# Nanobody recognition of a bacterial DUF488 domain-containing protein

This site on a bacterial DUF488 domain-containing protein posed a problem of mixed chemistry. Aliphatic side chains, charged groups and polar backbone lay close together across helices, strands and loops, so a nanobody had to cover nonpolar surface without stranding polar groups. All structures and binding effects described here were computed, not measured.

Target sequence: MTDLAARLHGWGYEGRTVDDLIEFAHATASTVVVDVRLTPISRRPGFSKRRLAAALDEAGLGYLHLRALGNPRDNRPGFAEPATPAGAAAHRRFASEVLTTEGARAAVDRLVELAGVTDLVVVCFEADQTTCHRRLVIEAVASHQLVAA

Starting nanobody: EVQLVESGGGLVQAGDSLRLSCTASGRSISGLTVAWFRQAPGKEREFVSVIRLYDDITDYADSVRGRFSISADSAKNTVYLQMNSLKPEDTAVYYCAVGAVPSPRGFGREENYDHWGQGTQVTVSS

Predicted structure:
């Protein structure tokens, strides 16, 4: 049985460039970058949705935006301090209010199918994965695969 | 092992419509990219249309844009090519092909597709 969650590689653009993302995708044999930002707009050069997709295409990489897996803006401060009561509350809210939606379940299904074809980079802002909701997205893929087995 | 079977070809008059089907067996094509290519007598095989199944992005050769439409039915593991306003120049054997083609730059390149159908003949008389 293939562990599909192991084919999902978390990456954050904090302090980094689009060229760094492309290098990471190649290093992990990932051919698709999955954007899990609720609003894929950034003042960092190249990380707004349209420009990012174009740069990735030029490098031979796919781009997939899964808005349904985005973290609400007012839920983000708790993720910065994951080992606190506020952090625990933010994690519970993401799991109970976002990951349970029909759109998010469909998005996880698409990730599972795509991970059967290629390794993937899962992108949001924070460089530190312990402070980003992308970790919970990757865990959701793992949980989905165990249930489907 | 994925196997592809095209169907729906035939002889039609200029201006008519046909719908081609490409049905996959052996594995799900979800997450993959499916393209149609065609080969007219004495010519090299050329790209016609493509659908990337993980987000349903499509593209078309300029010669068919506006006349042909590609779609998919995931429940039937099938991709369709609706061909409207057919011209004698559309006469060819039509092939479907599937591969892990992640970006648009690679959509029209035959070498990116790992599995091919046997082809179905479309003949458009004037």

Residues were numbered sequentially along each chain, not by an antibody convention. Each variant was built on the running best and compared with it.

## The CDR2 and CDR3 contacts

For Arg52Ala+Pro104Tyr, predicted affinity was severely compromised. Binder Arg52 in CDR2 had grazed target Gly62 and Tyr63, and Pro104 in CDR3 had rested against target Asp57. The variant had no reliable bound pose, and the effects of shortening the arginine and replacing the rigid proline could not be separated.

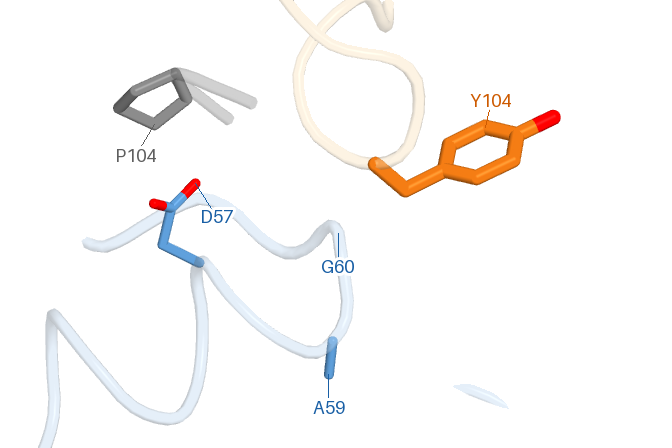
Pro104Tyr is overlaid on the earlier pose near target Asp57, Ala59 and Gly60, with the old side chain gray, the new one orange and target residues blue. These views use one predicted model apiece and draw its polar contacts as dashes; some don't hold up in repeat predictions, and the text doesn't count them.

Tyr54Phe seemed to help predicted binding and was carried forward. Both CDR2 rings lay against target Val32, Leu64 and Leu114, with a backbone hydrogen bond to target Arg110. The unchanged contacts did not explain the gain, although removing a hydroxyl may have made the ring easier to bury among aliphatic residues.

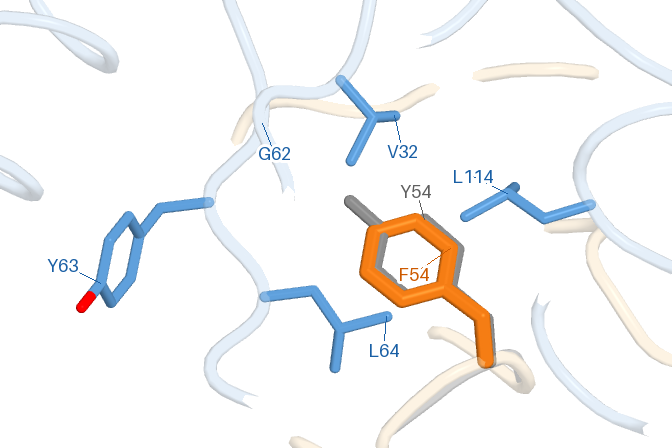
Tyr54Phe is shown with target Val32, Leu64 and Leu114.

## CDR1 and the neighboring CDR2 ring

The Gly31Val+Arg52Tyr variant was predicted to bind far more weakly than the running best. Binder Gly31 in CDR1 had brushed target Leu114 and Val117, while Arg52 in the running best hydrogen-bonded to the backbone of target Tyr63. No dependable pose remained. Either crowding by valine or loss of the arginine's bond could have been responsible.

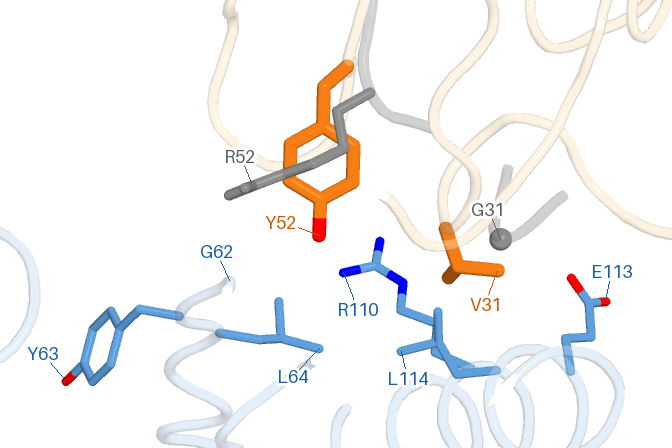
Gly31Val+Arg52Tyr is shown with target Tyr63, Leu64, Glu113 and Leu114.

Once Leu32Phe was introduced, the modelled interaction weakened. Binder Leu32 and its replacement both contacted target Val117, so the contacts offered no clear cause. The larger, flatter ring found no additional partner and perhaps fitted the valine less well.

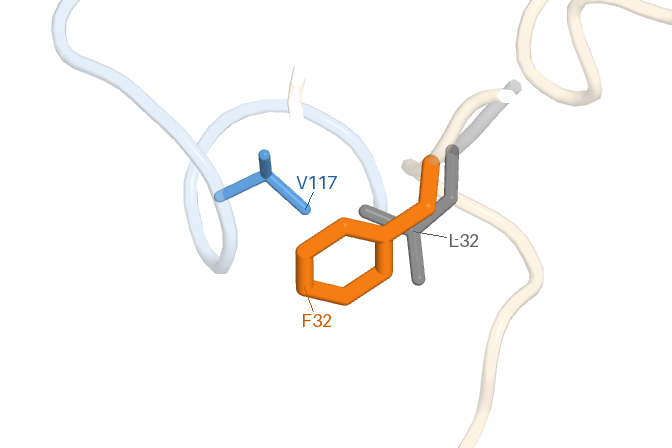
Leu32Phe is shown with target Val117.

Carrying Phe54Ile, the binder was expected to attach much less firmly. Binder Phe54 had spanned target Val32, Leu64 and Leu114, whereas the isoleucine variant could not be placed with confidence. Hydrophobicity alone appeared insufficient, possibly because a shorter, branched side chain could not cover the same surface.

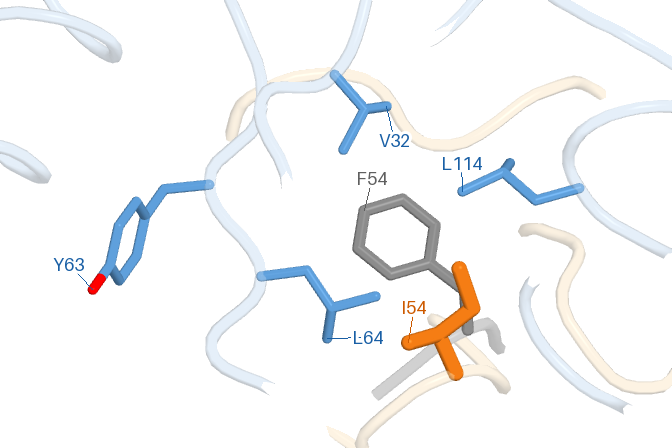
Phe54Ile is shown with target Val32, Leu64 and Leu114.

With Ser30Gly+Gly31Pro, predicted affinity improved, and both mutations joined the running best. Binder position 30 gave up most of its contact with target Glu113, but position 31 went from grazing the target helix to nestling against its Glu113, Leu114 and Val117. Binder Phe54 also gained packing against target Arg110. Proline plausibly supplied a compact nonpolar surface and glycine some backbone freedom beside it, but neither mutation was tested alone.

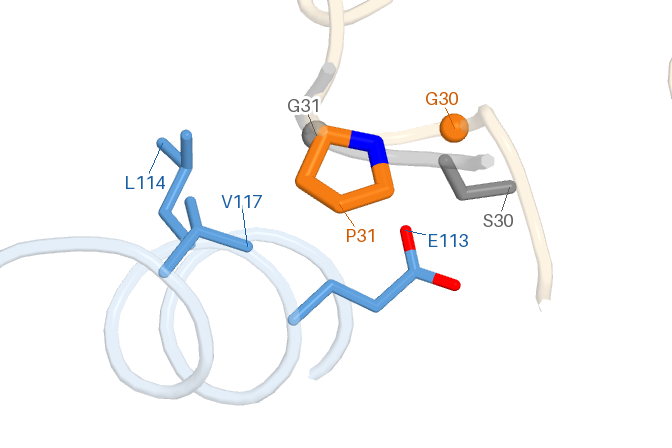
Ser30Gly+Gly31Pro is shown with target Glu113, Leu114 and Val117.

## The acidic patch and the aliphatic face

Arg27Trp+Arg105His appeared to hurt predicted binding badly. Binder Arg27 had lightly touched target Val117, and tryptophan made no stable contact. In CDR3, His105 still hydrogen-bonded to target Asp57 but lacked the arginine's packing on target Asp57 and Glu58 and its salt bridge to the latter. Binder Arg52 also lost its bond to target Tyr63, and binder Phe54 its packing on target Arg110. A shorter, mostly neutral histidine probably suited the acidic patch poorly, though the tryptophan may have contributed.

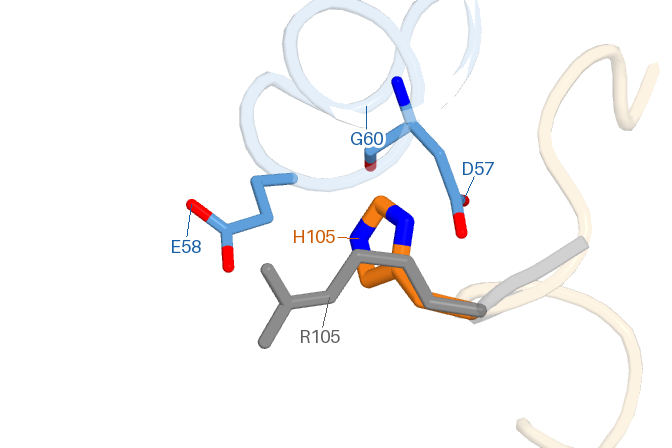
Arg105His is shown with target Asp57, Glu58 and Gly60.

The modelled binding of Pro31Tyr was much weaker than that of the running best. Binder Pro31 had fitted against target Glu113, Leu114 and Val117, and tyrosine left no credible pose. Its ring may have been too large for the space, or the loop may have needed proline's constraint.

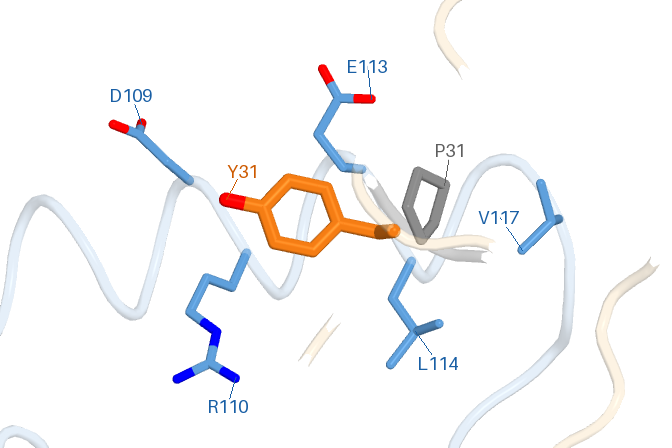
Pro31Tyr is shown with target Arg110, Glu113, Leu114 and Val117.

After Pro31Gly+Phe54Tyr restored two starting residues, the predicted interaction weakened. Binder Gly31 only skimmed the helix that proline had covered. Tyr54 kept its aliphatic partners and backbone bond but no longer packed on target Arg110, and binder Arg52 lost its bond to target Tyr63. This agreed with the earlier gains without apportioning the loss between the mutations.

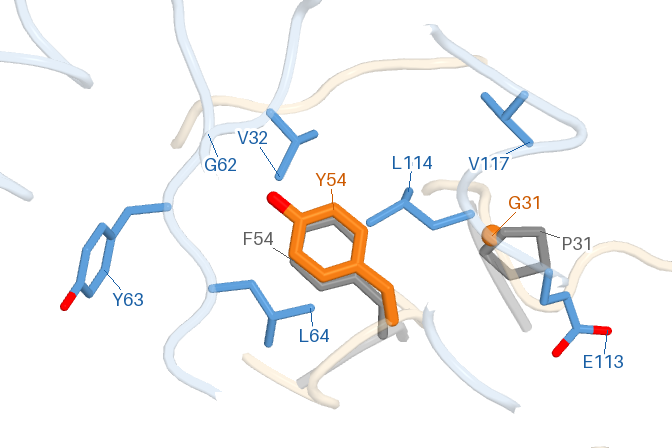
Pro31Gly+Phe54Tyr is shown with target Val32, Leu64, Glu113, Leu114 and Val117.

With Phe54Asp, the binder was computed to attach far less firmly. The ring's contacts with target Val32, Leu64, Arg110 and Leu114 gave way to an uncertain pose. Despite the nearby target arginine, a small carboxylate presumably covered too little nonpolar surface and was costly to strip of water.

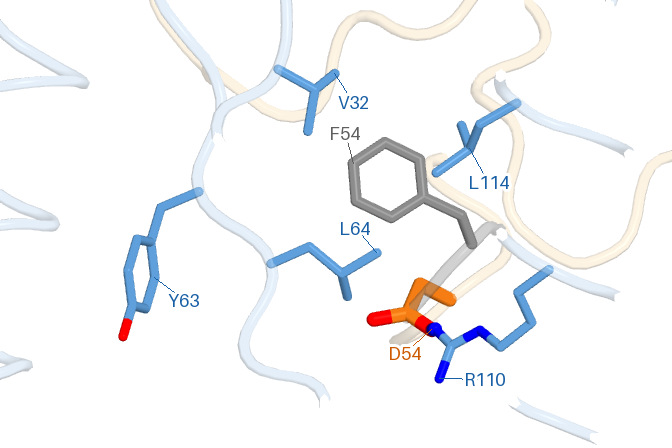
Phe54Asp is shown with target Val32, Leu64, Arg110 and Leu114.

Predicted affinity for Phe54Lys+Arg105Lys was heavily compromised. Binder Phe54 had covered the aliphatic patch and Arg105 had paired with target Glu58, but the variant yielded no trustworthy pose. Lys54 would have brought positive charge near the target's leucines and Arg110. Given the other results at position 54, that could have sufficed, so the effect of Lys105 remained unknown.

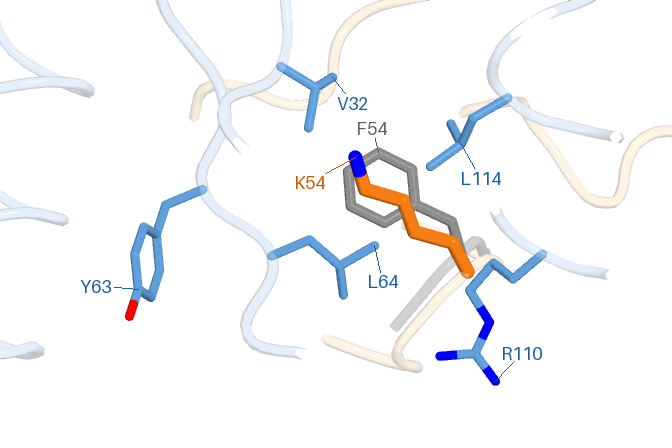
Phe54Lys is overlaid on the earlier pose near target Val32, Leu64, Arg110 and Leu114.

Pro31Trp seemed to do great harm to predicted binding. Proline's fit against target Glu113, Leu114 and Val117 was replaced by no well-defined pose. Together with the tyrosine result, this suggested that binder position 31 had little room for an aromatic ring.

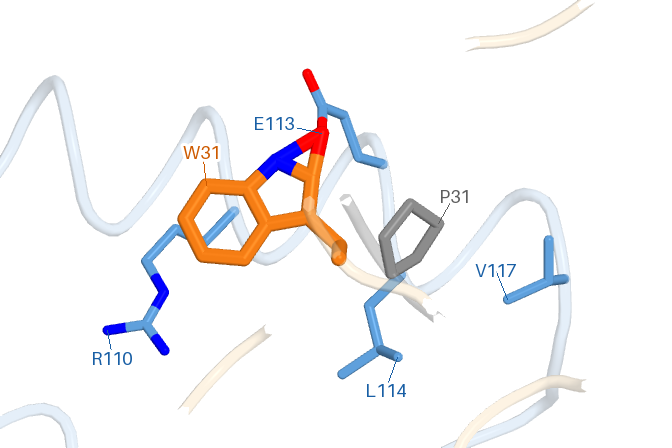
Pro31Trp is shown with target Arg110, Glu113, Leu114 and Val117.

## CDR3 and the edge of CDR2

Binding of the Ser103Gly variant was modelled as far weaker than that of the running best. Binder Ser103 had hydrogen-bonded to both the side chain and backbone of target Asp57 while lying against target Gly60 and Leu61. Glycine only brushed this region. Binder Arg52, Phe54 and Pro102 also lost contacts with target Tyr63, Val32 and Thr31, respectively, suggesting that the serine helped to seat the wider interface.

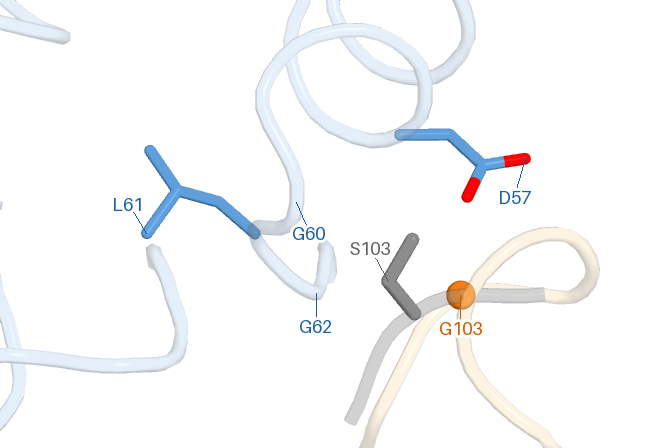
Ser103Gly is shown with target Asp57, Gly60, Leu61 and Gly62.

On introduction of Ala100Leu, the computed interaction strengthened, and the mutation was retained. Binder Ala100 in CDR3 had made no persistent target contact, whereas leucine just reached target Thr31, Val117 and Thr118. It may have extended the nonpolar rim, although such light contacts only partly explained the gain.

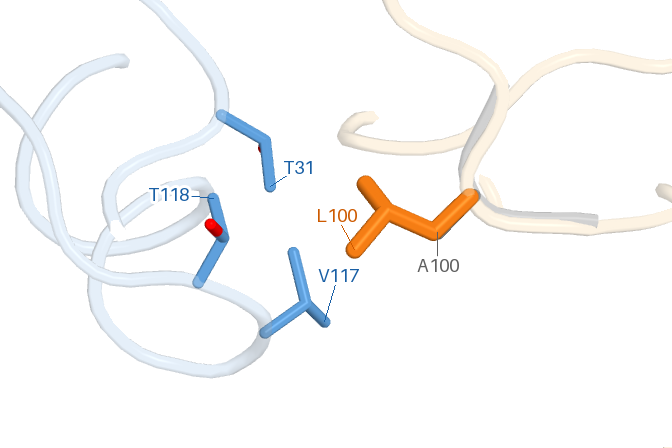
Ala100Leu is shown with target Thr31, Val117 and Thr118.

Bearing Ser103Tyr, the binder was predicted to hold the target much less firmly. Serine's bonds to target Asp57 and its fit against target Gly60 and Leu61 gave way to an unresolved pose. Tyrosine also carried a hydroxyl, but probably too far out and on too bulky a ring. With the glycine result, this pointed to a need for a small hydrogen-bond donor.

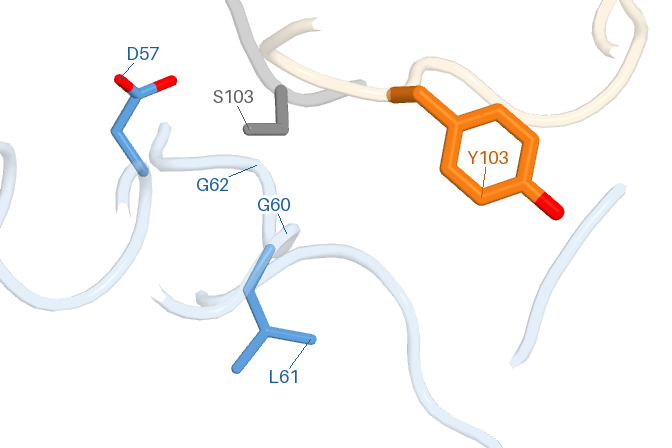
Ser103Tyr is shown with target Asp57, Gly60, Leu61 and Gly62.

For Asp55Trp, predicted affinity was sharply compromised. Binder Asp55 in CDR2 had only skirted target Tyr63, Leu64 and Arg110. Tryptophan settled against target Val32, Leu64 and Leu114 and hydrogen-bonded to the backbone of target Tyr63. However, binder Phe54 lost target Val32 and Leu64, and binder Arg52 lost its bond to target Tyr63. The new ring appeared to displace its neighbors, and added packing of binder Phe54 on target Glu113 and binder Ser103 on target Asp57 did not compensate.

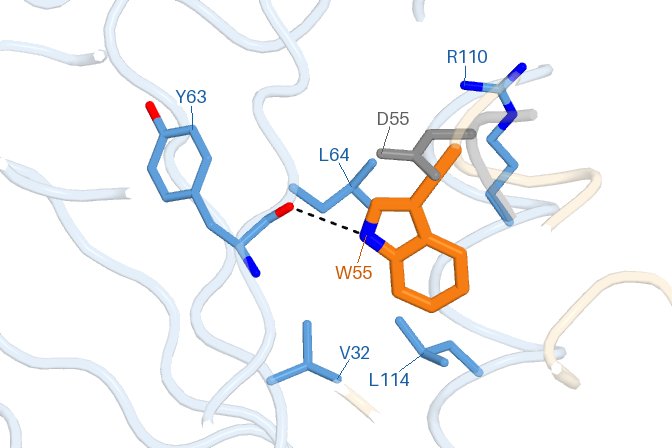
Asp55Trp is shown with target Val32, Tyr63, Leu64, Arg110 and Leu114.

## The assembled interface

The best design overall carried Ser30Gly+Gly31Pro+Tyr54Phe+Ala100Leu. It was predicted to bind far better than the starting nanobody, with a confidently modelled interface.

Final nanobody: EVQLVESGGGLVQAGDSLRLSCTASGRSIGPLTVAWFRQAPGKEREFVSVIRLFDDITDYADSVRGRFSISADSAKNTVYLQMNSLKPEDTAVYYCAVGLVPSPRGFGREENYDHWGQGTQVTVSS

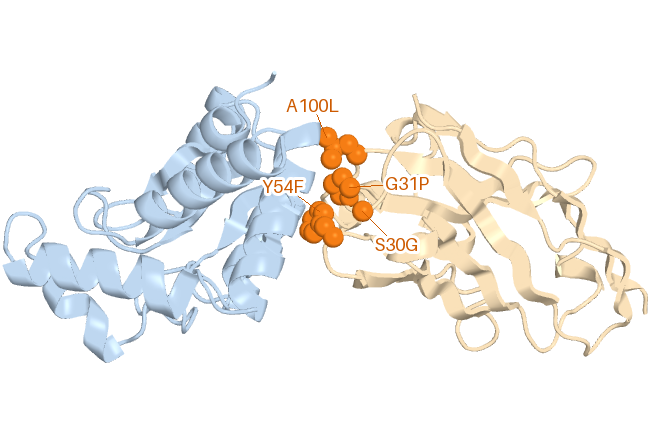
The final complex is shown with the target pale blue, the binder pale orange and side chains that differ from the start as orange spheres.

On the aliphatic face, the predictions favored phenylalanine at binder position 54, covering target Val32, Leu64, Arg110 and Leu114. They favored compact Pro31, accompanied by Gly30, against the target helix, with binder Leu32 on target Val117 and binder Leu100 at the rim.

On the polar side, they favored a small donor, binder Ser103, directed at target Asp57, with binder Pro102 and Pro104 packing against target Thr31 and Asp57, respectively. Binder Arg52 bonded to the backbone of target Tyr63, and the long, cationic binder Arg105 lay along target Asp57 and Glu58, although neither arginine was mutated alone.

The predictions disfavored aromatic bulk at binder positions 31, 32, 55 and 103, removal of the Ser103 side chain, and isoleucine or charge at position 54. New contacts were no advantage when they came at the expense of established ones.